The target is a PqqD family protein from Runella.

Target sequence: MDISPTQKFKLSSNQVSSSLDNETIILNHDAGVYYGLDEVGTLVWEQLQQNPATVEELTKVIVEEFDIDESTCENDIKALLKELMDEKLVEPVY

Starting binder sequence: SNMFYEYTNSLESLKRLERVVRKNEDINVEVLKGLIYLLKKRKERLKEAVEIAIKEFPEYKDKIEDYYKKRVRIIDRIIKEVKEKLAKQ

Predicted structure:
């Protein structure tokens, strides 16, 4: 899991989503599949909707909102971003 | 990660999607349209898979049909709810 500290991530353009209470529904146009995000994943998604962000920036937002250990949170966010990239929902910004 | 999941044709997944749709009045119109399209396609694929499965395993026909009916019933309820929300837009 090699994510540079300065690496920013952004949402792919090839999807539509709707945030619904504590969850998000995401449709991936290319895959013909739809996904869900739970409460924590929804906040990550909403931050990326505003602007590209690094893992550190996302971790700060999540730790302030949810009482989660910072190290655990950082690792969970890294894992989430890799999953979202695998599904082509998130891209690195170069 | 438990933060990110695919909606599948499992009963649990379908019931979760139904709850999310029913609870929310402000779903994005393009998401509503996409859900109708994708759910209809899933229903078609499920019917085709069930027909093949019954041909291959006729001794399990009743169980396969029950599997199909339970899922189609929920899918149809979701499509109806989504269409009603779309009509209010």
């Amino acid at each position: 899991m090699d994510i540079s500290p300065t690496q920013k991530f952004k949402l792919s353009s090839n999807q539509v989503s709707s945030s619904l209470d504590n969850e998000t529904i995401i449709l991936n146009h290319d895959a013909g599949v739809y996904y869900g995000l739970d409460e924590v994943g929804t906040l990550v998604w909403e931050q990326l909707q505003q602007n590209p962000a690094t893992v550190e920036e996302l971790t700060k937002v999540i730790v302030e909102e949810f009482d989660i250990d910072e190290s655990t949170c950082e690792n969970d966010i890294k894992a989430l971003l890799k999953e979202l990239m695998d599904e082509k929902l998130v891209e690195p910004v170069y | 990660s438990n933060m990110f999941y695919e909606y599948t044709n499992s009963l649990e997944s379908l019931k979760r999607l139904e709850r999310v749709v029913r609870k929310n009045e402000d779903i994005n119109v393009e998401v509503l349209k996409g859900l109708i399209y994708l759910l209809k396609k899933r229903k078609e694929r499920l019917k085709e898979a069930v027909e093949i499965a019954i041909k291959e395993f006729p001794e399990y026909k009743d169980k396969i049909e029950d599997y199909y009916k339970k899922r189609v019933r929920i899918i149809d309820r979701i499509i109806k709810e989504v269409k009603e929300k779309l009509a209010k837009q």

Nothing here was measured: every structure and every effect on binding is a computed prediction.

The first trial was F4L/N28S. Phe4, on the binder's strand, lay against the target's Tyr35, Leu37, Leu80, Glu83, Leu84, Glu87 and Leu89, while Asn28, in a binder loop, made a backbone hydrogen bond to the target's Ser18. When it came to this pair, predicted binding got better, and the variant became the incumbent. Leu4 kept Tyr35, Leu37, Glu83 and Leu84 but gave up the rest, and Ser28 preserved the bond to Ser18. Elsewhere, the binder's Met3 reached target Gly41 and its Glu30 reached Val16, while its Val31 left Leu27. A smaller hydrophobic side chain may have let the strand settle more comfortably, but neither edit was tried alone, so the credit cannot be assigned.

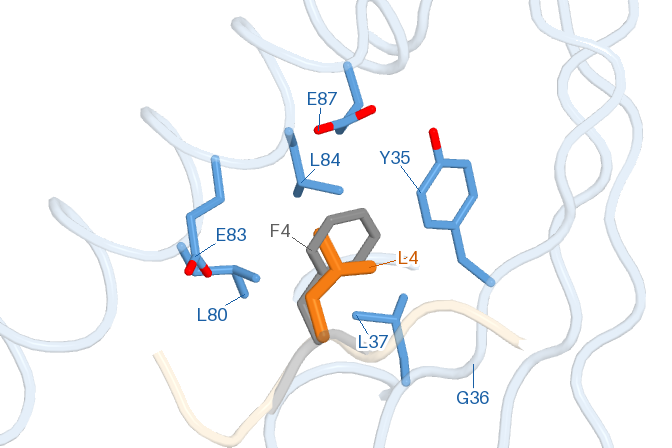
F4L is shown with target Tyr35, Leu37, Leu80, Glu83, Leu84 and Glu87, with the old side chain gray, the new one orange and target residues blue. The close-ups each come from a single predicted structure, whose polar contacts are dashed; a bond that most other predictions lack is treated as absent in the text.

Y5I changed the next residue along the strand. Tyr5 paired with the target's Gly36 through a backbone hydrogen bond and rested against both Gly36 and Leu37. The computed verdict on the variant was detrimental, and Tyr5 stayed. Ile5 retained the bond and the contact with Gly36 but lost Leu37. Isoleucine generally suits strands, so the cost may have come from giving up the reach and broad face of the ring.

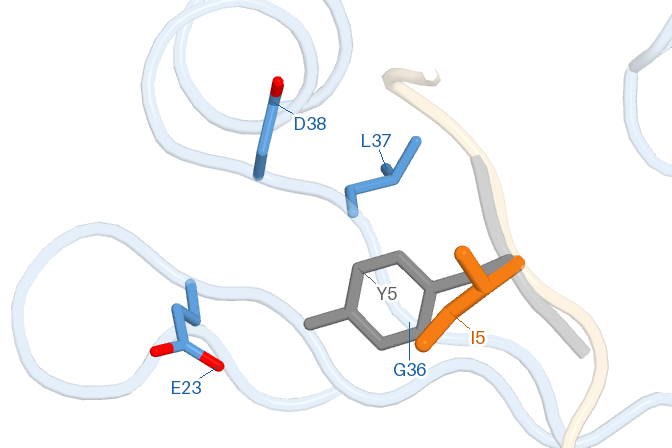
Y5I is shown near target Glu23, Gly36, Leu37 and Asp38.

R42V replaced an arginine in the binder's second helix that leaned on the target's Tyr34. Once it was introduced, the design became a much weaker binder in the prediction, and the edit was dropped. No reliable bound arrangement emerged, so there were no new contacts to read. Arginine can lay its long chain and flat, charged tip along an aromatic ring, which the short valine probably could not imitate.

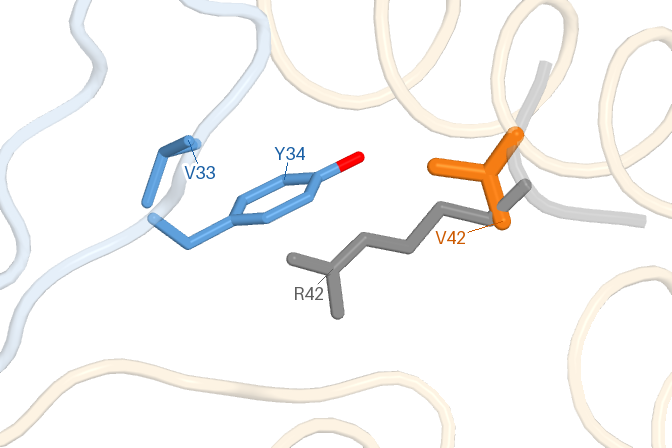
R42V is shown beside target Val33 and Tyr34.

L17G removed the side chain of Leu17, which met the same target Tyr34 from the binder's first helix. With this edit, the binder's predicted hold loosened sharply, and the incumbent stood. The variant could not be placed on the target with confidence. Glycine offers no side chain to cover a ring and also tends to destabilize helices, so both the interface and the fold may have suffered.

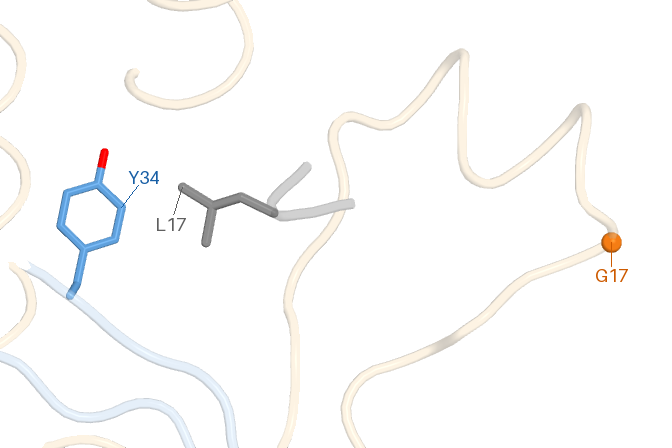
L17G is shown by target Tyr34, with the variant laid onto the earlier design's pose.

R42Y put an aromatic residue where the binder's arginine touched target Tyr34. When it came to this edit, modelled binding got far worse, and Arg42 was retained. Again the position of the binder was left uncertain. Since neither a small branched residue nor a large ring could stand in, the site seemed to depend on something other than bulk, perhaps arginine's flexibility, charge or ability to donate hydrogen bonds.

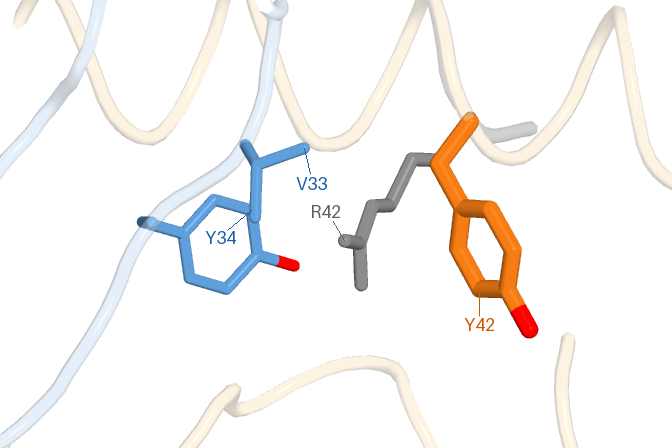
R42Y is shown with target Val33 and Tyr34.

Y5P/L38Y altered the strand and the second helix together. Tyr5 had its backbone bond to target Gly36 and its contacts with Gly36 and Leu37, and the binder's Leu38 sat against target Leu27, Gly32 and Tyr34. The pair was predicted to be severely detrimental, and neither edit was kept. No trustworthy complex was obtained. Proline lacks the amide hydrogen used in strand pairing, and tyrosine could have crowded the space around position 38, but either or both might have been responsible.

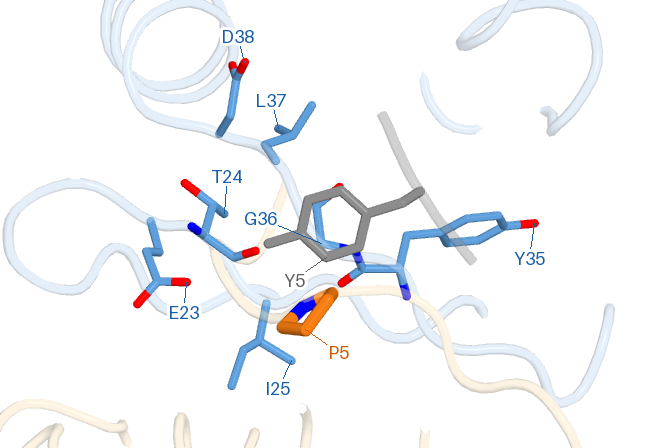
Y5P, laid onto the earlier design's pose, is shown among target Glu23, Thr24, Ile25, Tyr35, Gly36, Leu37 and Asp38.

E6K reversed the charge of a binder strand residue that lay across the target's Val33 and Tyr35. Once it was introduced, the design was expected to bind more tightly, and it became the incumbent. Lys6 kept those contacts and also reached target Glu87, forming a salt bridge. The binder's Ser1 gained Ala79, its Val20 touched Glu23 and its Asn24 hydrogen-bonded to Glu23, although Tyr5 no longer nestled against Gly36 and Leu37. The likely benefit was a positive charge in place of a negative one beside an acidic target residue, with lysine's hydrocarbon stem still covering the nonpolar surface.

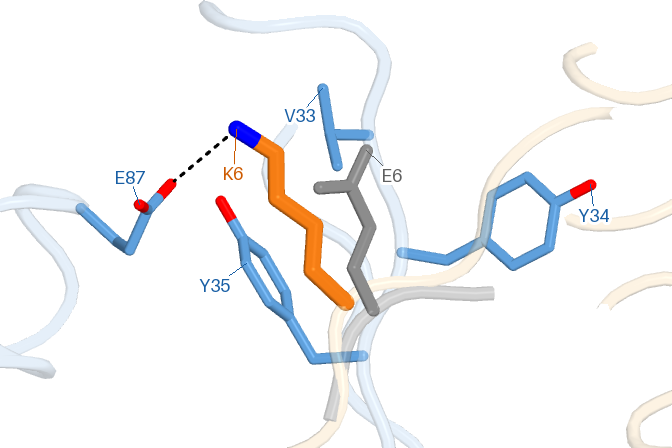
E6K is shown with target Val33, Tyr34, Tyr35 and Glu87.

K6M exchanged that lysine, with its contacts to target Val33 and Tyr35 and its salt bridge to Glu87, for an uncharged chain of similar length. With this edit, the modelled hold loosened, so Lys6 remained. Met6 still touched Val33 and Tyr35 but no longer engaged Glu87. The comparison suggested that the charge contributed something that length and nonpolar contact could not supply.

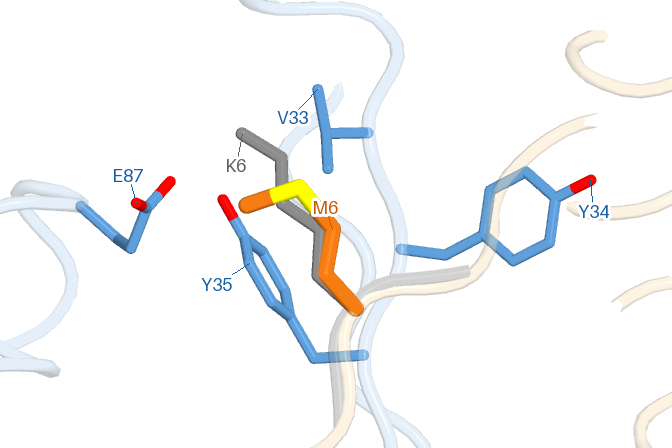
K6M is shown near target Val33, Tyr34, Tyr35 and Glu87.

L4P changed the binder's Leu4, which was tucked against target Tyr35, Leu37, Glu83 and Leu84. When it came to proline here, predicted binding got much worse, and the leucine was kept. Pro4 touched only Glu83 and Leu84. Tyr5 regained contact with target Gly36, but the binder's Ser1 lost Ala79 and its hydrogen bonds to Glu83. Proline was probably too short to fill the hydrophobic site, and its rigid backbone may have pulled the binder's N-terminus out of place.

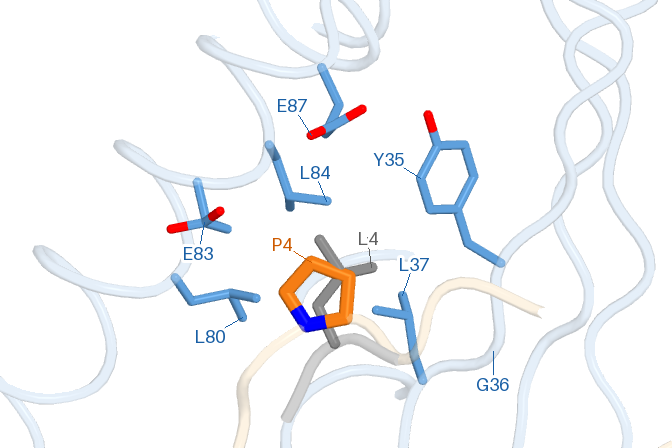
L4P is shown among target Tyr35, Gly36, Leu37, Leu80, Glu83, Leu84 and Glu87.

L17Y placed a ring with a hydroxyl where the binder's Leu17 met target Tyr34. The computed verdict was strongly detrimental, and the incumbent was unchanged. With no dependable model of the complex, contacts could not explain the result. One possibility was that the hydroxyl pointed into a tight, nonpolar spot with neither room nor a hydrogen-bonding partner.

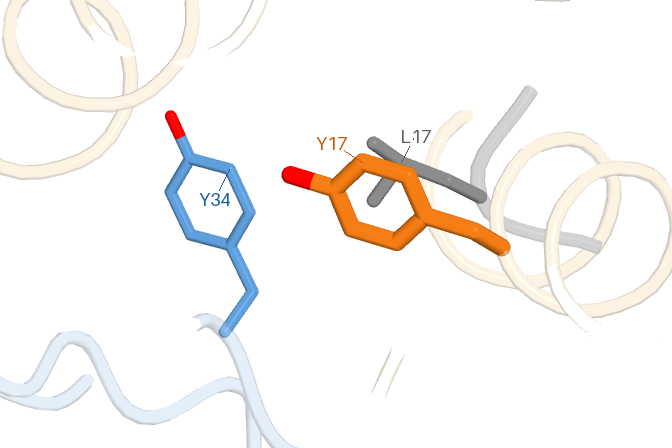
L17Y is shown next to target Tyr34.

V20A shortened a residue in the binder's first helix that touched target Glu23 and Ile25. Once it was introduced, the design was predicted to be a far weaker binder, and Val20 stayed. Ala20 made no consistent contact with the target, and the binder's Asn24 lost its hydrogen bond to Glu23. Alanine is very comfortable in helices, so the likelier cause was a gap left where valine's branches had met the target.

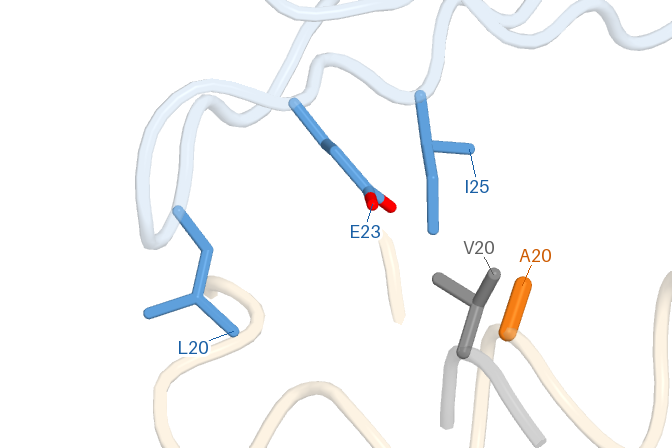
V20A is shown with target Leu20, Glu23 and Ile25.

K6L put a branched hydrophobic residue in place of the lysine that spanned target Val33, Tyr35 and Glu87. With this edit, the expected hold loosened, and it was not carried forward. Leu6 kept Val33 and Tyr35 but lost Glu87. The binder's Tyr5 recovered its contacts with Gly36 and Leu37 and hydrogen-bonded to target Glu23, while Val20 and Asn24 lost their links to that glutamate. As with methionine, nonpolar contact apparently failed to make up for the missing charge.

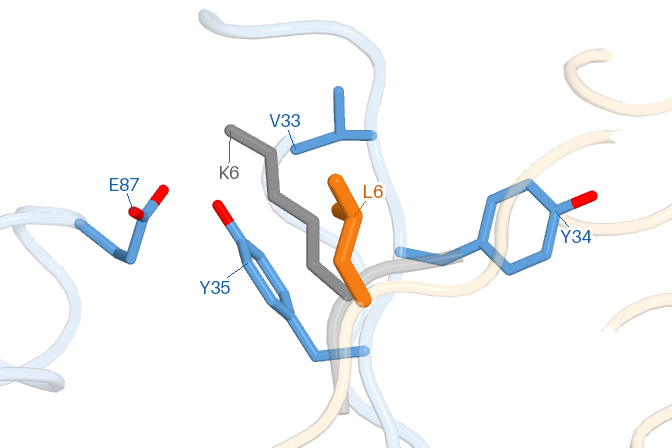
K6L is shown beside target Val33, Tyr34, Tyr35 and Glu87.

K6R offered a different basic side chain where Lys6 lay on target Val33 and Tyr35 and paired with Glu87. When it came to arginine, predicted binding stayed about where it was, and the incumbent kept its lysine. Arg6 touched Val33 and Tyr35 but formed no salt bridge. That particular bridge therefore seemed dispensable, and a positive charge near the acidic surface may have been enough, which would also account for the poorer results with glutamate, methionine and leucine.

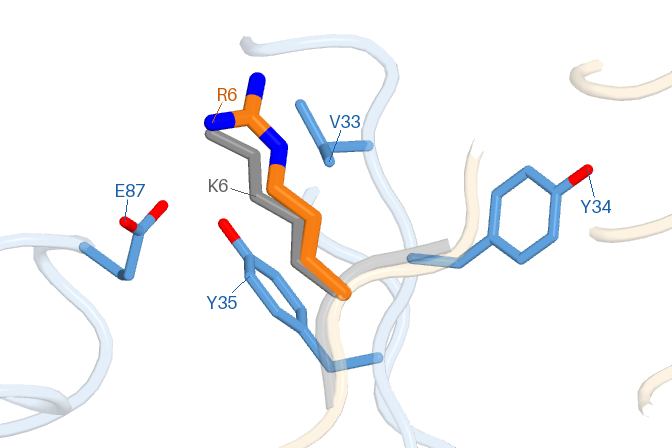
K6R is shown with target Val33, Tyr34, Tyr35 and Glu87.

N24Q lengthened a binder loop residue that rested on target Leu20 and hydrogen-bonded to Glu23. The variant was computed to be detrimental, so Asn24 was retained. Gln24 still touched Leu20 but lacked the hydrogen bond. The binder's Val20 also lost Glu23, its Ile27 lost Leu20, and its Lys6 lay less closely against Glu87. The extra methylene probably carried the amide past its partner and disturbed the fit between the two loops.

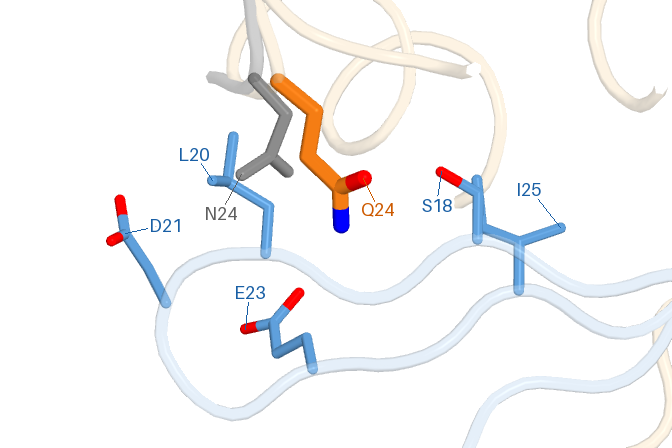
N24Q is shown among target Ser18, Leu20, Asp21, Glu23 and Ile25.

L17F put a plain aromatic ring in place of the binder's leucine against target Tyr34. Once it was introduced, the design became a much tighter binder in the prediction and took over as the incumbent. Phe17 touched target Ile25 as well as Tyr34. The binder's Ile27 also reached Ile25, its Leu38 traded Leu27 for Val33, and its Arg42 gained a hydrogen bond to the backbone of Gly32. The ring seemed to fill the space between Ile25 and Tyr34 better than leucine had. Since tyrosine differs only by a hydroxyl, the contrast pointed to a site that welcomed a ring but could not accommodate that polar tip.

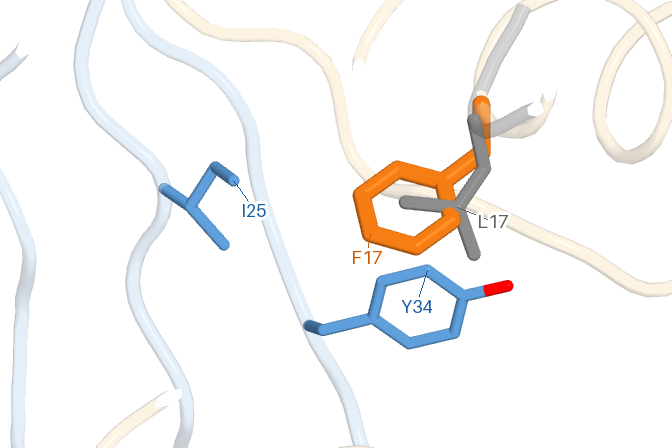
L17F is shown with target Ile25 and Tyr34.

N2Q lengthened a loop residue near the binder's N-terminus that only grazed target Asp38. With this edit, the predicted hold was essentially unchanged, and Asn2 stayed. Gln2 was just as peripheral, although the binder's Tyr7 picked up contact with target Gly36. A side chain so little involved in the interface presumably had little to gain or lose from a conservative swap.

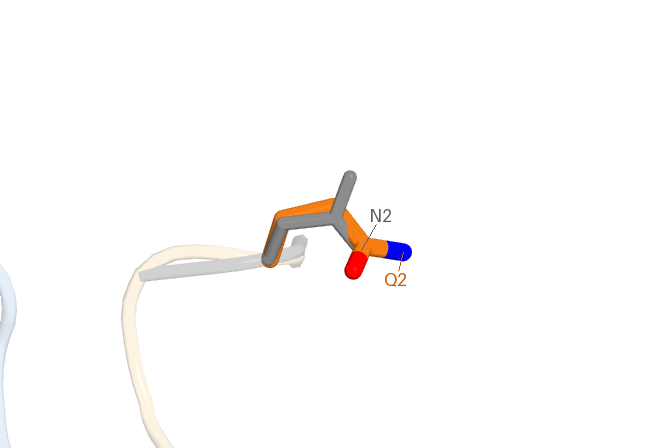
N2Q is shown alone, with no target residue close enough to be drawn.

The best design overall carried F4L/E6K/L17F/N28S. It was predicted to bind far better than the starting design, with a confidently modelled interface.

Final binder sequence: SNMLYKYTNSLESLKRFERVVRKNEDISVEVLKGLIYLLKKRKERLKEAVEIAIKEFPEYKDKIEDYYKKRVRIIDRIIKEVKEKLAKQ

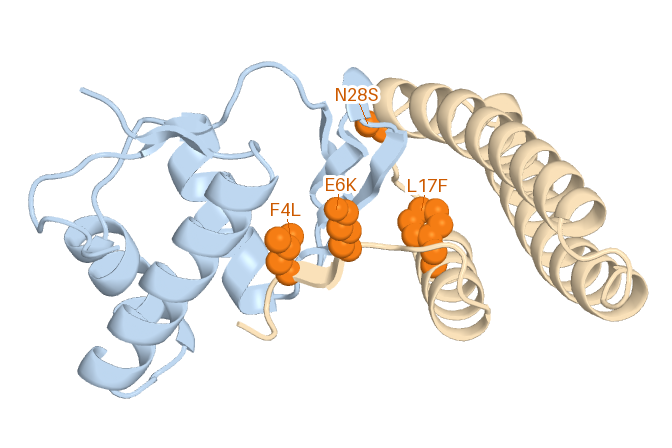
The whole final complex is shown with the target pale blue, the binder pale orange and the side chains that differ from the start as orange spheres.

Taken together, the predictions favored a binder that paired its backbone with the target, through Met3, Tyr5 and Tyr7 to target Asp38, Gly36 and Tyr34, and enclosed Tyr34 with helical side chains. Along the binder's strand, they favored a hydrophobic residue such as leucine at position 4, tyrosine over isoleucine at 5, and lysine or arginine at 6, near target Glu87. In the helices, they favored phenylalanine at 17 against target Ile25 and Tyr34, valine over alanine at 20, and arginine at 42 beside Tyr34 and Gly32. Asparagine suited position 24, facing target Glu23, while position 2 accepted either amide.

The predictions argued against proline in the strand, an acidic or purely hydrophobic residue at 6, and a longer amide at 24. Positions 17, 20 and 42 were especially unforgiving, with large predicted losses for glycine or tyrosine at 17, alanine at 20, and valine or tyrosine at 42.